The target is a Reelin domain-containing protein from Glomeromycetes.

Target sequence: MKLSVFSFLFHAIFFSSYAYGFYLRDTKIDLYRRDTTIDPNQCTATARESHRSVTVILINEIDYNITYSTHILNWGVWASVACDPSQTIYPSLPINQSETFSAVSNGFLTGTEGKVTFSIDDKKTPPNTFSIYWDNPFSGSNEYSVEMSNTNLYDYQIPPGAGVGDNAVYQVTISKSA

Starting antibody Fv, with VH and VL each numbered sequentially: VH: QVQLQESGAELVRPGASVKLSCKASGYTSTKPISNWVKQRPGQGLEWIGNIRPDNGYTNYNQKFKDKATLTVDKSSNTAYIQLSSPTSEDSAVYYCTRWDGTKAYWGQGTTLTVSA VL: DIQLTQSPALMSASPGEKVTMTCSASSSVLVAYWYQQKPRSSPKPWIYLTDILASGVPARFSGSGSGTSYSLTISSMEAEDAATYYCQQTFSTPYTFGGGTKLELK

All structures, and every gain, loss or tie in binding described here, were computed rather than measured.

## Mutant 1

The first replacement was VH Lys31Arg, in CDR-H1. The lysine formed a salt bridge with target Asp155 and lay against target Tyr156. The replacement was predicted to strengthen binding over the starting design, and the mutant became the current lead.

Arginine kept both contacts and added hydrogen bonds to Tyr156, including its backbone, although VH Arg52 lost its own bond to that backbone. The guanidinium group probably helped by offering several hydrogen-bond donors while preserving the positive charge.

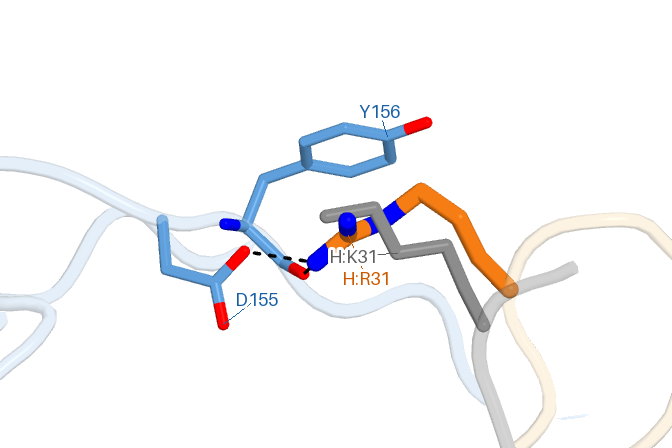
VH Lys31Arg beside target Asp155 and Tyr156, with the old side chain in gray, the new one in orange and target residues in blue. Each close-up shows one of several predicted models, with close polar atoms joined by dashes; the text follows the consensus of the predictions, so the two can differ.

## Mutant 2

This mutant combined VH Asn50Leu and Arg52Ala with VL Tyr33Ile and Phe91Leu. In VH, Asn50 hydrogen-bonded to target Gln157 and Arg52 paired with target Asp155. In VL, Tyr33 rested on target Pro159 and Pro160 and bonded to the Pro160 backbone, while Phe91 met target Ile59 and Ser98. In silico, affinity declined relative to the current lead.

VH Leu50 packed against Gln157 without a hydrogen bond, and Ala52 hardly reached Asp155. VL Ile33 kept only the Pro160 packing, and Leu91 only Ile59. The lost polar bonds and aromatic surface could all have contributed.

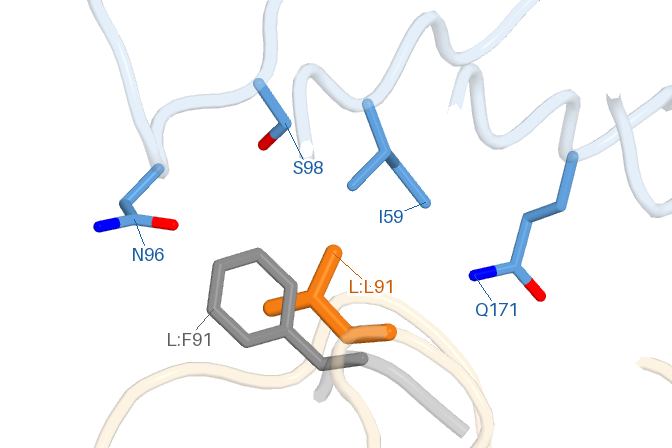
VL Phe91Leu with target Ile59, Asn96, Ser98 and Gln171.

## Mutant 3

VH Asn59Gln, Gly101Asn and Thr102Val were made together with VL Leu49Ala. VH Asn59 and Gly101 only brushed target Gln157 and Pro160, respectively. VH Thr102 made a backbone-to-backbone hydrogen bond with target Gly161 and touched target Val164, and VL Leu49 covered target Gly161 and Val169. The modelled grip on the target loosened sharply.

No reliable bound structure emerged, so the new contacts were unknown. A side chain at VH 101 may have disturbed the close approach of CDR-H3, or alanine may have left a gap at VL 49, but neither was tested alone.

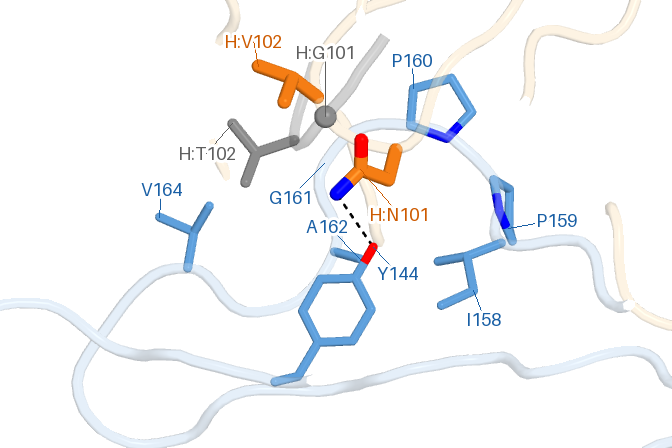
VH Gly101Asn and Thr102Val with target Tyr144, Val164 and the loop from Ile158 to Ala162.

## Mutant 4

VL Thr93Tyr changed a CDR-L3 residue that just grazed target Glu61. The replacement was predicted to weaken binding and was dropped.

Tyrosine packed against Glu61 and hydrogen-bonded to target Gln157. These added contacts did not explain the decline.

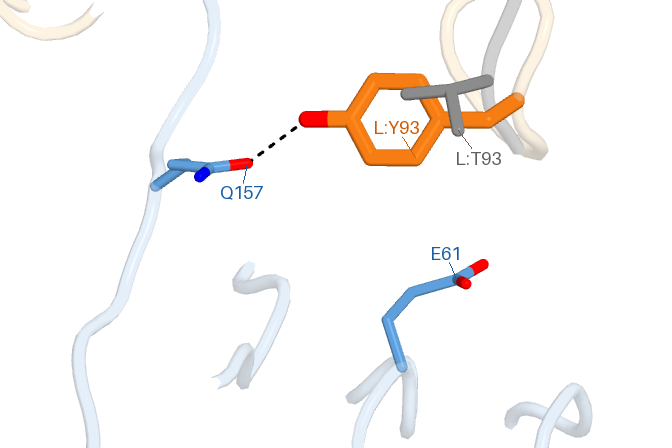
VL Thr93Tyr with target Glu61 and Gln157.

## Mutant 5

VL Tyr33Met replaced the CDR-L1 tyrosine that lay on target Pro159 and Pro160 and bonded to the Pro160 backbone. Computed affinity fell below that of the current lead.

Methionine retained only the packing on Pro160. Aromatic rings sit well against proline, and tyrosine's hydroxyl can bond to a backbone carbonyl, so losing both features was the likely cost.

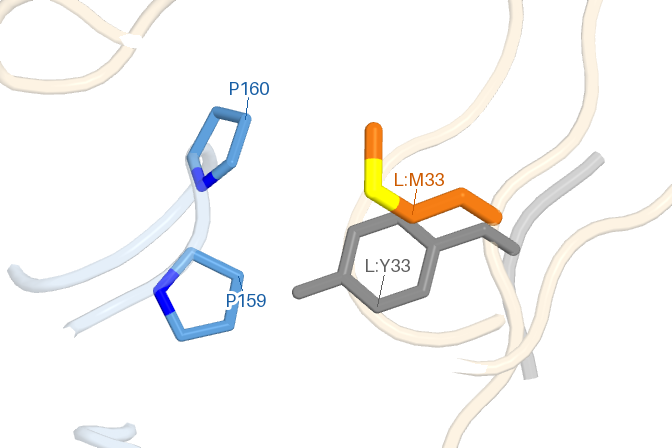
VL Tyr33Met with target Pro159 and Pro160.

## Mutant 6

VH Lys103Asp reversed the charge of a CDR-H3 residue in only marginal contact with target Pro160. The predicted grip neither tightened nor loosened appreciably, and the current lead was kept.

Aspartate was just as peripheral. Nearby, VH Gly101 gained backbone bonds to target Gly161 and Ala162, while VH Thr102 lost touch with target Val164. Charge at VH 103 seemed to matter little.

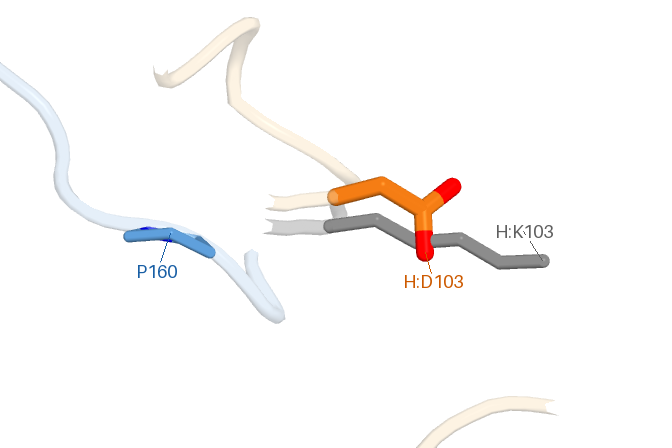
VH Lys103Asp beside target Pro160.

## Mutant 7

This mutant carried VH Arg52Asn and Thr102Ile with VL Leu30Ile and Ser92Gly. VH Arg52 formed a salt bridge with target Asp155, and VH Thr102 contacted target Gly161 and Val164. VL Leu30 lay against target Pro40 and Ile57, and VL Ser92 skimmed target Glu61. Together, the replacements left predicted binding about as it was, and none was kept.

VH Asn52 hydrogen-bonded to Asp155, and Ile102 kept the backbone bond to Gly161 but lost Val164. The VL contacts were unchanged. VH Arg31 lost its hydrogen bonds to target Tyr156, while VH Gly101 gained backbone bonds to target Gly161 and Ala162, so gains and losses may have cancelled.

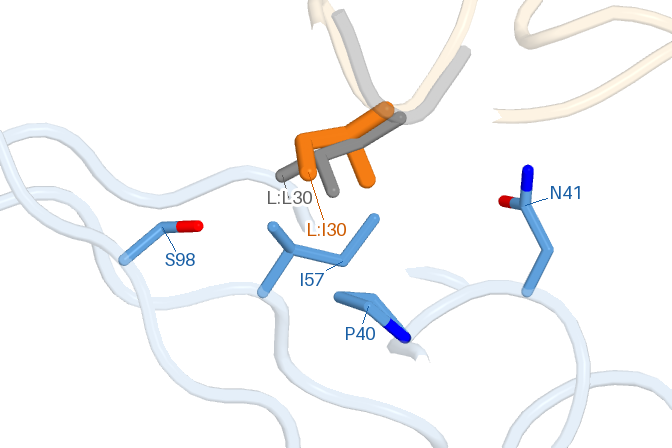
VL Leu30Ile with target Pro40, Asn41, Ile57 and Ser98.

## Mutant 8

VH Trp99Tyr exchanged the CDR-H3 tryptophan that sat on target Pro159 and Pro160 for a smaller aromatic residue. In silico, affinity dropped far below that of the current lead.

The complex could no longer be modelled with confidence. Tyrosine's single ring probably could not substitute for the broad indole surface against the prolines.

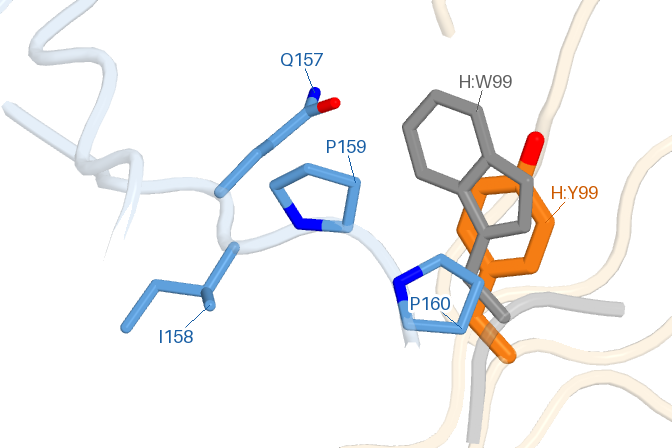
VH Trp99Tyr with target Gln157, Ile158, Pro159 and Pro160.

## Mutant 9

VH Arg52Lys and Tyr57Lys were combined with VL Ile52Val and Thr90Val. VH Arg52 paired with target Asp155, and VH Tyr57 lay along target Lys176 to Ala178, bonding to the Lys176 backbone. VL Ile52 touched target Val164, while VL Thr90 met target Pro159 and bonded to target Gln171 through both backbone and side chain. The computed grip tightened, and all four replacements entered the current lead.

VH Lys52 preserved the salt bridge. VH Lys57 kept the Lys176 bond and the Ser177 contact and added a hydrogen bond to target Ser175. Both VL valines retained their packing, though Val90 bonded to Gln171 only through its backbone, and VH Asn50 lost its bond to target Gln157. The contacts offered no clear reason for the gain, and no single replacement could be credited.

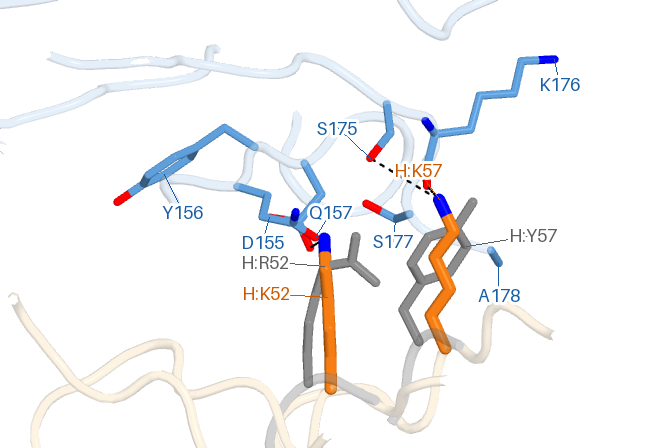
VH Tyr57Lys and Arg52Lys with target Asp155 to Gln157 and Ser175 to Ala178.

## Mutant 10

VH Trp99Leu put an aliphatic side chain in place of the indole on target Pro159 and Pro160. It was predicted to weaken binding severely.

As with tyrosine, no dependable binding arrangement was found. Hydrophobicity alone appeared insufficient, which again pointed to the size and shape of tryptophan.

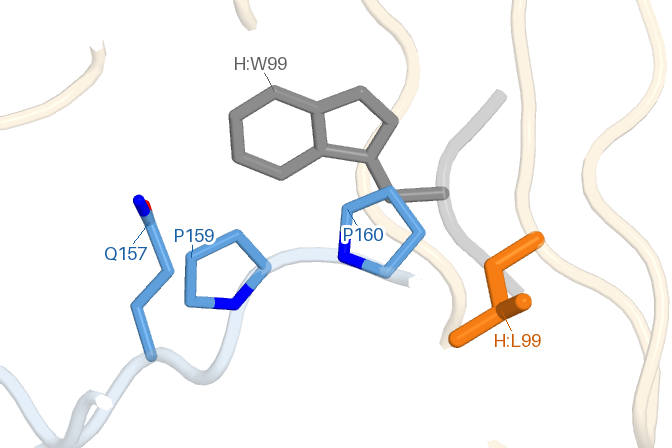
VH Trp99Leu, laid onto the earlier design's pose, with target Gln157, Pro159 and Pro160.

## Mutant 11

This mutant joined VH Trp99Ser and Lys103Val to VL Tyr33Met and Tyr95Gln. VH Trp99 covered target Pro159 and Pro160, and VH Lys103 was at the edge of Pro160. VL Tyr33 packed against Pro160 and bonded to its backbone, and VL Tyr95 hydrogen-bonded to target Gln157. Modelled affinity declined steeply from the current lead.

VH Ser99 reached only Pro160, and Val103 stayed peripheral. VL Met33 touched both prolines without a hydrogen bond, and Gln95 had no stable partner. Given the earlier single replacements, losing the two aromatics at the prolines probably contributed, though their shares could not be separated.

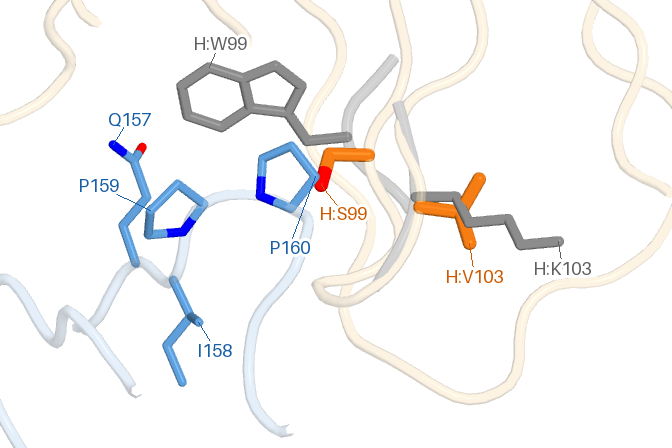
VH Trp99Ser and Lys103Val with target Gln157, Ile158, Pro159 and Pro160.

## Mutant 12

VL Leu30His changed the CDR-L1 leucine that lay against target Pro40 and Ile57. The predicted grip tightened, and this mutant became the current lead.

Histidine gave up Pro40, stayed on Ile57 and hydrogen-bonded to target Ser98. Elsewhere, VH Lys57 lost its bond to target Ser175. The imidazole probably suited this mixed surface because it could both pack and hydrogen-bond, which leucine and isoleucine could not.

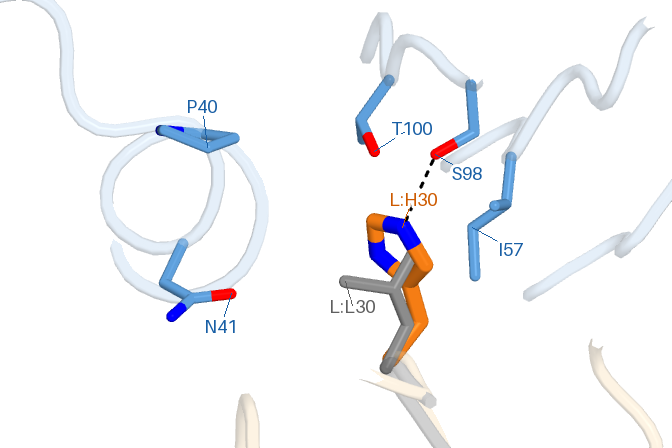
VL Leu30His with target Pro40, Asn41, Ile57, Ser98 and Thr100.

## Mutant 13

VL Thr93Leu altered a residue that had no consistent target contact in the current lead. Binding was predicted to stay about the same, and the replacement was not kept.

Leucine only grazed target Glu61, and VH Asn55 lost its hydrogen bond to target Asp155. Together with the tyrosine result, this suggested that a larger side chain here had little to offer.

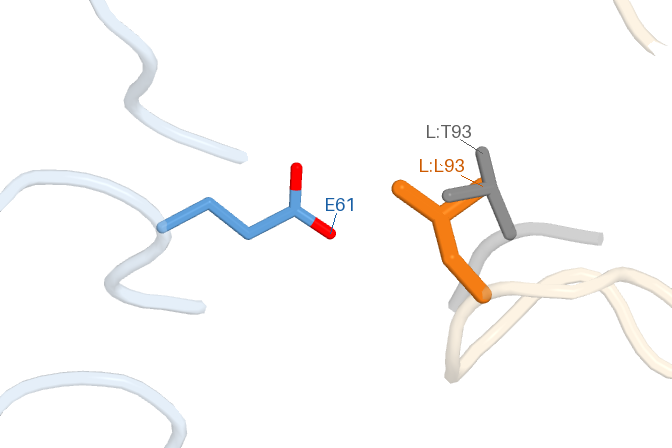
VL Thr93Leu beside target Glu61.

## Mutant 14

VH Ala104Glu replaced a CDR-H3 alanine that touched target Pro160. In silico, affinity was on par with the current lead, which was retained.

Glutamate kept the Pro160 contact and found no new partner. The position apparently tolerated the extra length and charge without benefiting from them.

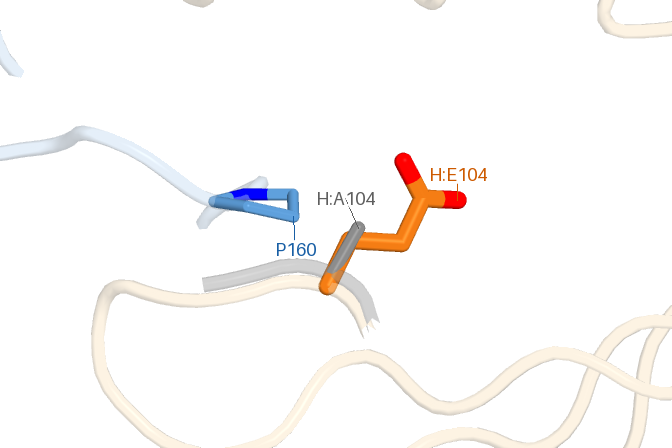
VH Ala104Glu beside target Pro160.

## The final design and what the predictions favor

The best design overall was mutant 12, carrying VH Lys31Arg, Arg52Lys and Tyr57Lys and VL Leu30His, Ile52Val and Thr90Val. It was predicted to bind far better than the starting design, and its interface was modelled with confidence.

Final sequence: VH: QVQLQESGAELVRPGASVKLSCKASGYTSTRPISNWVKQRPGQGLEWIGNIKPDNGKTNYNQKFKDKATLTVDKSSNTAYIQLSSPTSEDSAVYYCTRWDGTKAYWGQGTTLTVSA VL: DIQLTQSPALMSASPGEKVTMTCSASSSVHVAYWYQQKPRSSPKPWIYLTDVLASGVPARFSGSGSGTSYSLTISSMEAEDAATYYCQQVFSTPYTFGGGTKLELK

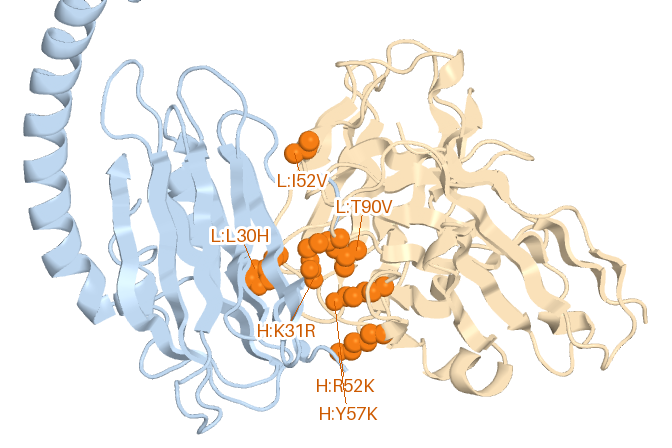
The final complex, with the target in pale blue, the binder in pale orange and side chains that differ from the start as orange spheres.

Above all, the predictions favored aromatic cover for target Pro159 and Pro160: tryptophan at VH 99 and a hydrogen-bonding tyrosine at VL 33. Beside them, VH Gly101 and Thr102 made backbone bonds with the target loop at Gly161 and Ala162, and VL Tyr48 and Leu49 packed against it.

Around target Asp155 and Tyr156, the predictions favored positive charges and hydrogen-bond donors, with arginine at VH 31 and, less certainly, lysine at VH 52. At target Ile57 and Ser98, they favored histidine at VL 30, able both to pack and to hydrogen-bond. The salt bridge from VL Asp51 to target Arg48 was present in both the starting and final designs but was never tested.

The changes to avoid, on these predictions, were smaller side chains at VH 99, aliphatic ones at VL 33 and tyrosine at VL 93. Replacing VH Gly101 or trimming VL Leu49 also looked risky, though only on the evidence of one combined mutant. Acidic residues at VH 103 or 104 and leucine at VL 93 were tolerated but brought no predicted gain.